# Side-chain requirements of a nanobody directed at ribosomal protein bS6

A phenylalanine on a target strand, offering its backbone for hydrogen bonding and its side chain for packing, distinguished the site examined here. The target was small ribosomal subunit protein bS6 from Treponema denticola. All structures and outcomes were computed predictions, and none was measured in an assay.

Target sequence: MRNYELMTVFPVEEDLYKPGIDALHSILADFGVQIKSEEPFGDRDLAYEIKKKTKGRYVLFNIEADPAKMIELDKRFKLITQMLTYLFVRLED

Starting nanobody: EVQLVESGGGVVQPGGSLRLSCAASGFTFPPLFWYWYRQAAGIERELIASIIFGEVTNYVKSVKGRFTISRDNSENTMYLQMNSLRAEDTGLYYCATVSHEPGLSFGEIHWGQGTLVTVSS

Backbone model:
């Protein structure tokens, strides 16, 4: 198990945000990912347009996950059509 | 090429203060994820503070309330204000940030070379 920061960005519209973050939570649970914290970062202008959106809702996760499963986890995340983008950062150690 | 340069380390008495700086260059996109780590002799490097988007901060328990991380948007520089320093704060302090390109799912963490902080009488 390793520590990651996972920054996620969703649409600000609630009818898109809610299914997106629910799908994310479900996938994290399926992979046995431990969520150490989940912090809303607020709605912000995007640096560039993503899926025709100019604003995004940022949520930062601090997680513990098995590094061997990260490639498959990434593939599953790509299927979340309501999530605009995300970034995994493997923390030291 | 990405470079991080720490500065502001030194020798200080217990209860004293230091302000560390980390200047970043060579990024295609402005870094949004900034971290301070420290390493005491014989111990693994530990994350002690982070700042995201220049405003959302997190700290480990051992420094919370004593250390303040901040970022100057106009200078591409991160700071760590360290107050009420203790002997156990002695160590090499590293800044780190993340580079990424649009469409990539995994960011690459970049490290500075470190600045030494010594807390002793």
């Amino acid at each position: 198990m390793r520590n990651y920061e996972l920054m996620t960005v969703f649409p600000v519209e609630e009818d898109l945000y809610k299914p997106g973050i629910d799908a994310l939570h479900s996938i994290l649970a399926d992979f046995g990912v431990q969520i150490k914290s989940e912090e809303p970062f607020g709605d912000r202008d995007l640096a560039y347009e993503i899926k025709k959106k100019t604003k995004g809702r940022y949520v930062l996760f601090n997680i513990e996950a098995d590094p061997a499963k990260m490639i498959e986890l990434d593939k599953r995340f790509k299927l979340i059509t309501q999530m605009l983008t995300y970034l995994f950062v493997r923390l030291e150690d | 090429e990405v470079q991080l340069v720490e500065s502001g380390g030194g020798v200080v008495q217990p209860g004293g203060s230091l302000r560390l700086s980390c200047a970043a260059s060579g990024f295609t996109f402005p870094p949004l994820f900034w971290y301070w780590y420290r390493q005491a002799a014989g111990i693994e490097r530990e994350l002690i503070a982070s700042i995201i988007f220049g405003e959302v901060t997190n700290y480990v328990k051992s420094v919370k309330g004593r250390f303040t991380i901040s970022r100057d948007n106009s200078e591409n520089t991160m700071y760590l204000q360290m107050n009420s320093l203790r002997a156990e704060d002695t160590g090499l302090y590293y800044c780190a940030t993340v580079s990424h390109e649009p469409g990539l799912s995994f960011g690459e963490i970049h490290w500075g070379q470190g600045t030494l902080v010594t807390v002793s009488s």

Residues were numbered sequentially along each chain, without an antibody numbering scheme. In the starting model, the nanobody's CDR3 loop paired with that phenylalanine, target Phe88, while CDR1 lay against target Glu5, Met7 and Leu87, and CDR2 covered the region around target Phe41. Each candidate carried mutations in the nanobody and was compared with the baseline, the best design up to that point.

## 1. Aspartate in place of Ser105

Aspartate in place of Ser105 in CDR3 was predicted to hurt binding severely. The serine had hydrogen-bonded to target Asp74, Lys78 and Tyr86 and paired with the backbone of Phe88, whereas the variant could not be placed reliably. A carboxylate beside target Asp74 was probably repelled.

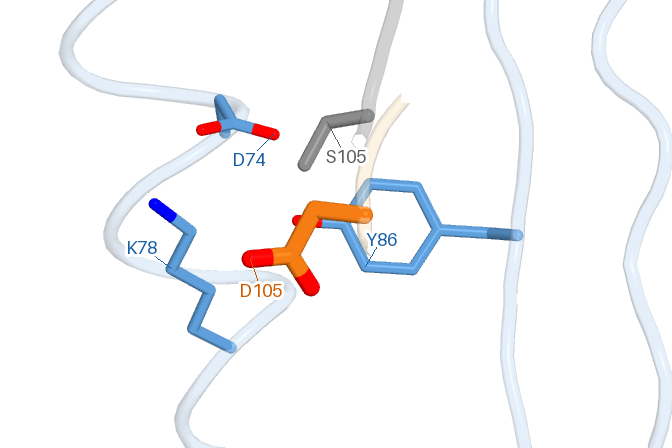
Aspartate (orange) in place of Ser105 (gray), with target Asp74, Lys78 and Tyr86 (blue). These views use one predicted model apiece and draw its polar contacts as dashes; a bond that most other predictions lack is treated as absent in the text.

## 2. Tryptophan in place of Ile109

Tryptophan in place of Ile109 in CDR3 pushed predicted binding sharply upward, and this candidate became the baseline. Isoleucine had only grazed target Arg90. Tryptophan hydrogen-bonded to that residue's backbone and packed against target Val89 and Leu91, suggesting that its broad ring and NH donor both suited this stretch. Elsewhere, new contacts included a salt bridge from binder Arg45 to target Glu92.

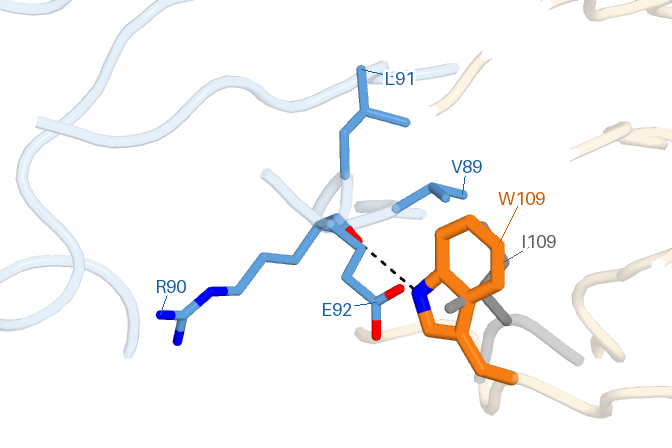
Tryptophan in place of Ile109, with target Val89, Arg90, Leu91 and Glu92.

## 3. Glycine in place of Glu101

Glycine in place of Glu101 in CDR3 left the modelled complex about as stable as before, and was not retained. Both residues merely brushed target Tyr48, so the glutamate probably contributed little.

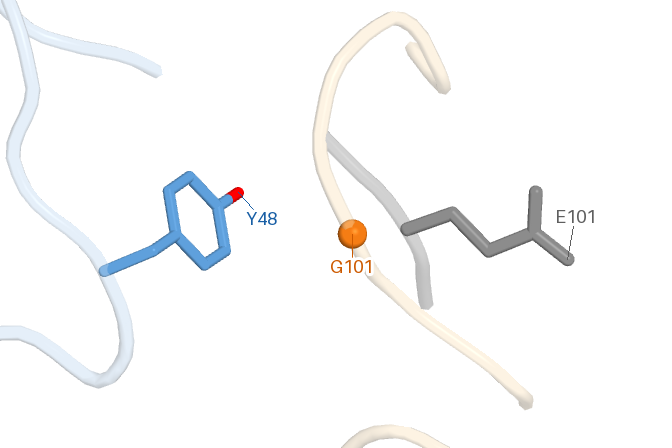
Glycine in place of Glu101, with target Tyr48.

## 4. Aspartate in place of Tyr35, glutamine in place of Pro102

With aspartate in place of Tyr35 in CDR1 and glutamine in place of Pro102 in CDR3, the predicted interaction was badly undermined. The tyrosine had hydrogen-bonded to target Glu5 and rested on Leu91, and the proline had lain against target Tyr48. No dependable arrangement emerged. Repulsion from Glu5 was plausible, but the two mutations' effects could not be separated.

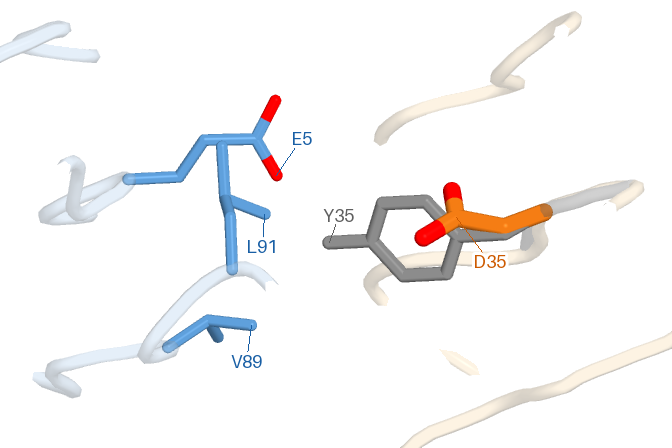
Aspartate in place of Tyr35, overlaid on the baseline pose, with target Glu5, Val89 and Leu91.

## 5. Histidine in place of Tyr35

The candidate with histidine in place of Tyr35 was predicted to perform far worse than the baseline. Histidine scarcely reached target Glu5, losing both the hydrogen bond and the packing on target Leu91. Although aromatic and polar, it was apparently too short.

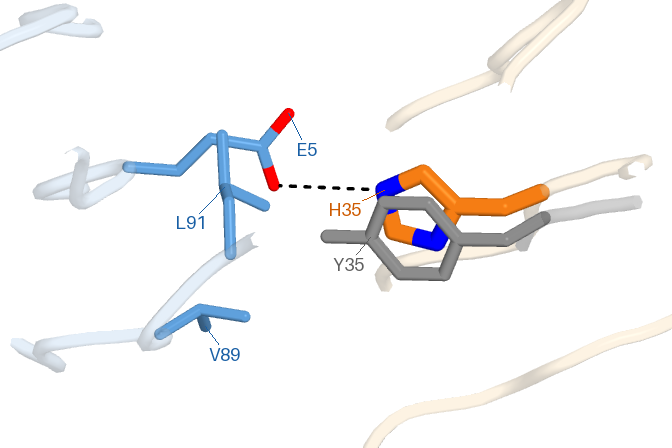
Histidine in place of Tyr35, with target Glu5, Val89 and Leu91.

## 6. Isoleucine in place of Glu101, arginine in place of Ser105

Isoleucine in place of Glu101, together with arginine in place of Ser105, greatly hurt computed binding. Isoleucine made no lasting contact. Arginine kept the backbone pairing with target Phe88 and lay against Asp74 and Tyr86, but lost serine's hydrogen bonds to Asp74, Lys78 and Tyr86. That loss seemed the likelier cause, although neither mutation was tested alone.

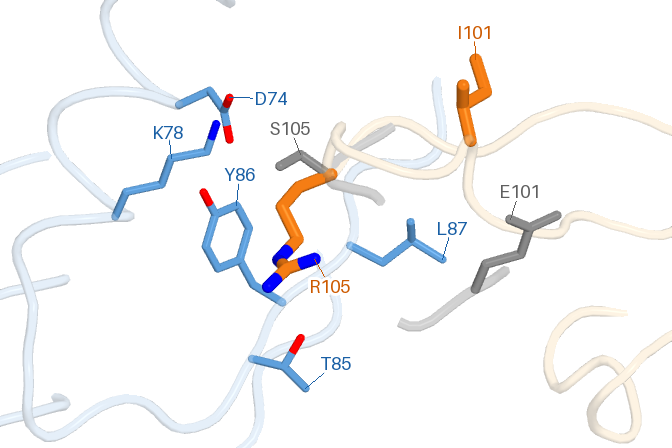
Arginine in place of Ser105 and isoleucine in place of Glu101, with target Asp74, Lys78 and Tyr86.

## 7. Isoleucine in place of Val98

Isoleucine in place of Val98 in CDR3 pushed predicted binding downward. Both side chains packed against target Val89, so the contacts did not explain the decline. There may have been little room for an extra carbon.

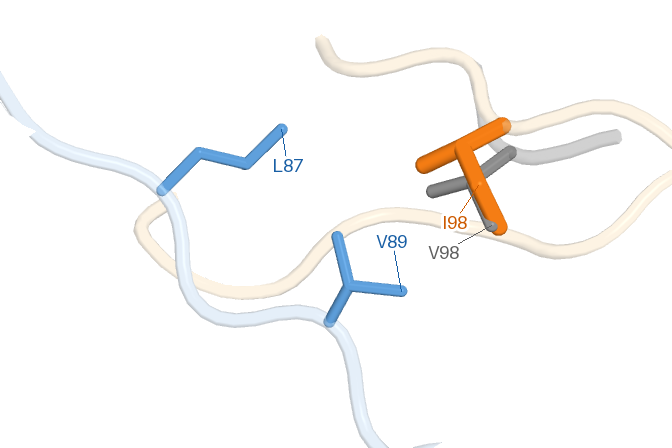
Isoleucine in place of Val98, with target Leu87 and Val89.

## 8. Leucine in place of Phe106

Leucine in place of Phe106 in CDR3 strongly destabilized the modelled complex. Phenylalanine had nestled against target Met70, Asp74 and Phe88, between helix and strand, while the variant's position was uncertain. The smaller, nonplanar leucine presumably filled that space poorly.

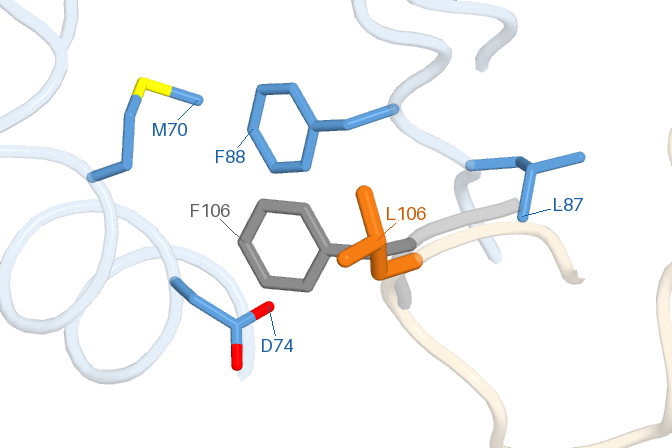
Leucine in place of Phe106, with target Met70, Asp74, Leu87 and Phe88.

## 9. Leucines in place of Phe53 and Glu55

With leucines in place of Phe53 and Glu55 in CDR2, the predicted interaction was essentially undisturbed, and the baseline stood. Leu53 still touched target Met7, Phe41 and Tyr58, but no longer Arg44. Leu55 packed against that arginine, replacing glutamate's salt bridge and perhaps compensating for the losses.

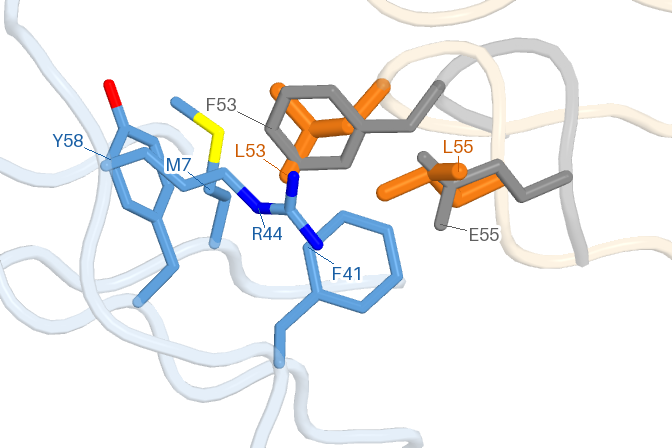
Leucines in place of Phe53 and Glu55, with target Met7, Phe41, Arg44 and Tyr58.

## 10. Glutamine in place of Val98

The candidate with glutamine in place of Val98 performed far worse than the baseline in the predictions. Valine had sat against target Val89, but the variant had no well-defined placement. A longer, polar side chain probably suited this nonpolar spot even less than isoleucine had.

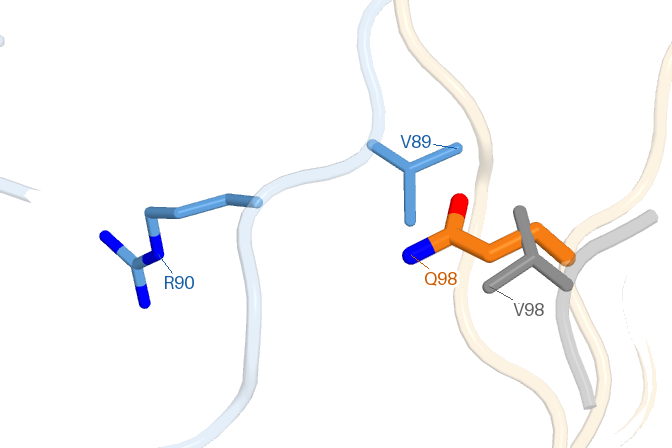
Glutamine in place of Val98, with target Val89 and Arg90.

## 11. Methionine in place of Tyr35

Methionine in place of Tyr35 was expected to hurt binding severely. No trustworthy pose was obtained. Methionine might in principle cover target Leu91, but it lacked a hydroxyl to donate a hydrogen bond to target Glu5.

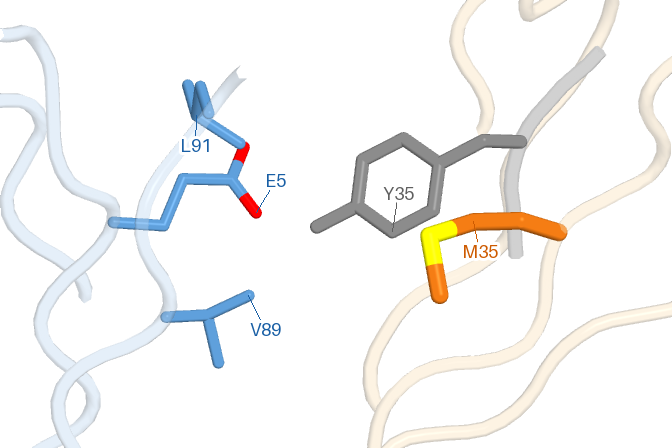
Methionine in place of Tyr35, with target Glu5, Val89 and Leu91.

## 12. Alanine in place of Tyr35

Alanine in place of Tyr35 drove computed binding steeply downward. The geometry was again unresolved, and a methyl group was unlikely to reach target Glu5 or Leu91. Together, the substitutions here implied a need for both tyrosine's length and its hydroxyl.

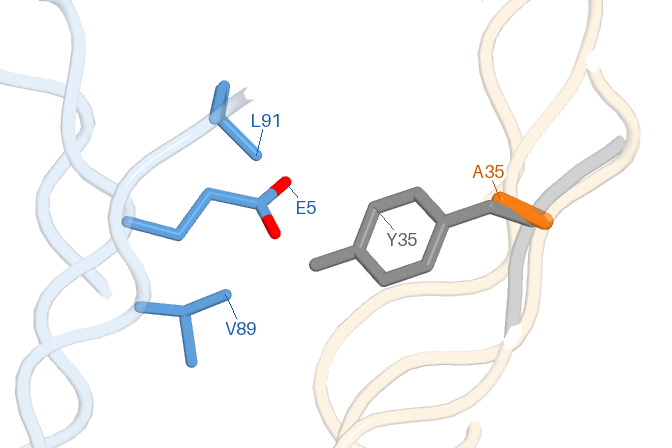
Alanine in place of Tyr35, overlaid on the baseline pose, with target Glu5, Val89 and Leu91.

## 13. Isoleucine in place of Leu32, arginine in place of Glu101

Isoleucine in place of Leu32 in CDR1, with arginine in place of Glu101, stabilized the modelled complex, and both joined Trp109 in the baseline. Position 32 had no persistent target contact before or after, and arginine, like glutamate, only skimmed target Tyr48. The contacts left the gain unexplained, and neither mutation could be credited alone.

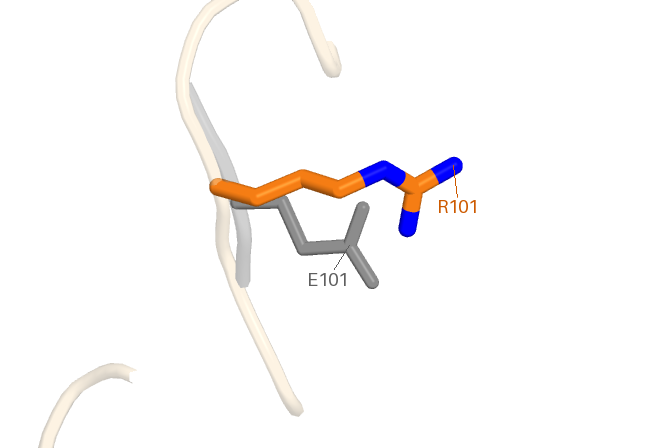
Arginine in place of Glu101, with no target residue near enough to be drawn.

## 14. Aspartate in place of Gly54

With aspartate in place of Gly54 in CDR2, the predicted interaction was reinforced, and the mutation was carried forward. Glycine had made no consistent contact, whereas aspartate lightly touched target Arg44, suggesting electrostatic attraction. Packing also shifted: among other changes, binder Ile52 gained target Leu60 and binder Phe53 lost target Met7.

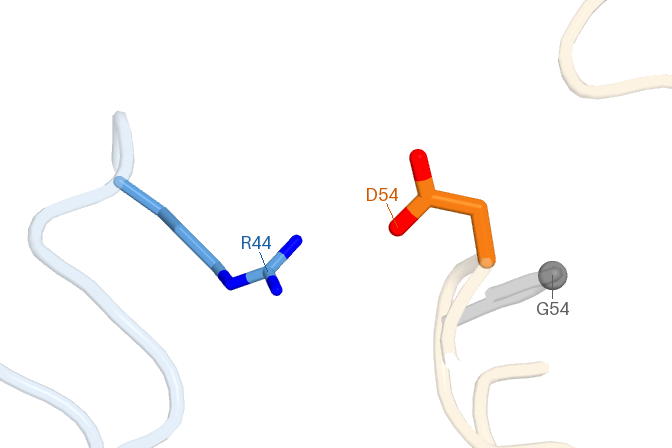
Aspartate in place of Gly54, with target Arg44.

## 15. Glutamate in place of Phe53

The candidate with glutamate in place of Phe53 was predicted to perform far worse than the baseline. The ring had covered target Phe41, Arg44 and Tyr58, of which glutamate retained only Phe41. Despite the nearby arginine, this position appeared to need a hydrophobic side chain, consistent with the earlier tolerance of leucine.

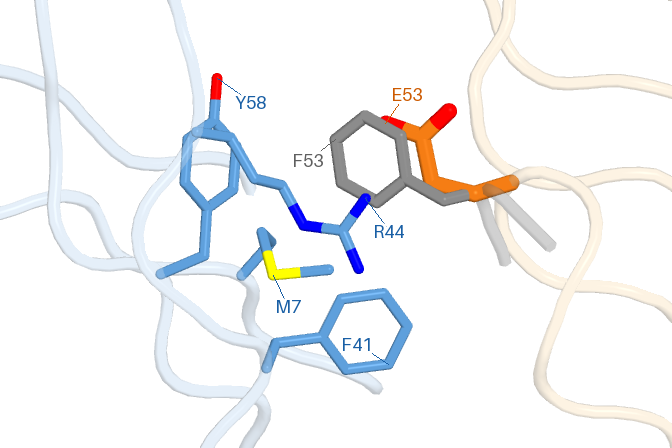
Glutamate in place of Phe53, with target Met7, Phe41, Arg44 and Tyr58.

## 16. Alanine in place of Gly107

Alanine in place of Gly107 in CDR3 was roughly neutral for predicted binding and was not retained. It preserved the backbone hydrogen bond with target Phe88 and added packing against Leu87 and Val89, without evident benefit.

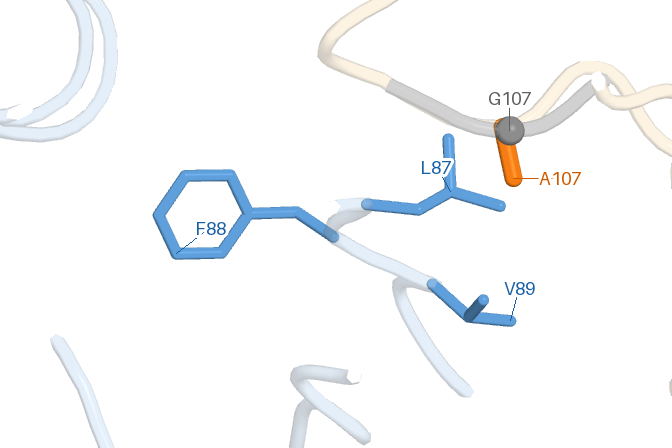
Alanine in place of Gly107, with target Leu87, Phe88 and Val89.

## The resulting design and the target's preferences

Candidate 14 was the best overall, with predicted binding far better than the start. It combined Ile32, Asp54, Arg101 and Trp109.

Final nanobody: EVQLVESGGGVVQPGGSLRLSCAASGFTFPPIFWYWYRQAAGIERELIASIIFDEVTNYVKSVKGRFTISRDNSENTMYLQMNSLRAEDTGLYYCATVSHRPGLSFGEWHWGQGTLVTVSS

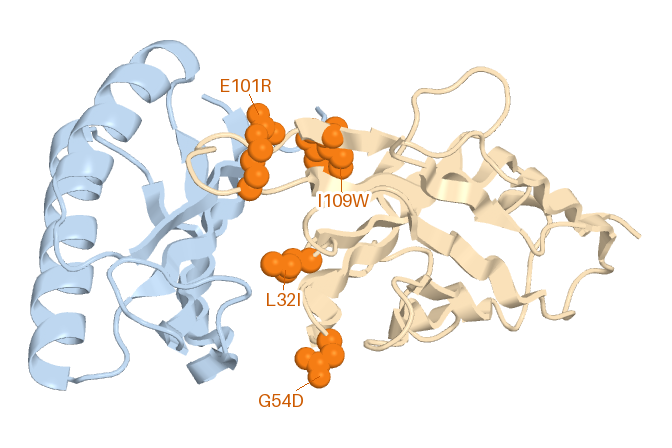
The whole final complex, with the target pale blue, the binder pale orange and side chains differing from the start as orange spheres.

The predictions favored a CDR3 that paired with the backbone of target Phe88 through binder positions 105 and 107. Around that pairing, they favored a small hydroxyl side chain at 105 for target Asp74, Lys78 and Tyr86, phenylalanine at 106 beside target Met70, and tryptophan at 109 over target Val89 and Leu91. The binder also fared best with a compact valine at 98 and a tyrosine at 35 reaching target Glu5. In CDR2, the models preferred a hydrophobic residue at 53 and aspartate at 54, near target Arg44.

Binder positions 55, 101 and 107 appeared more permissive. The predictions argued against charge at 105, an acid at 53, a larger side chain at 98, leucine at 106 and every tested replacement of Tyr35.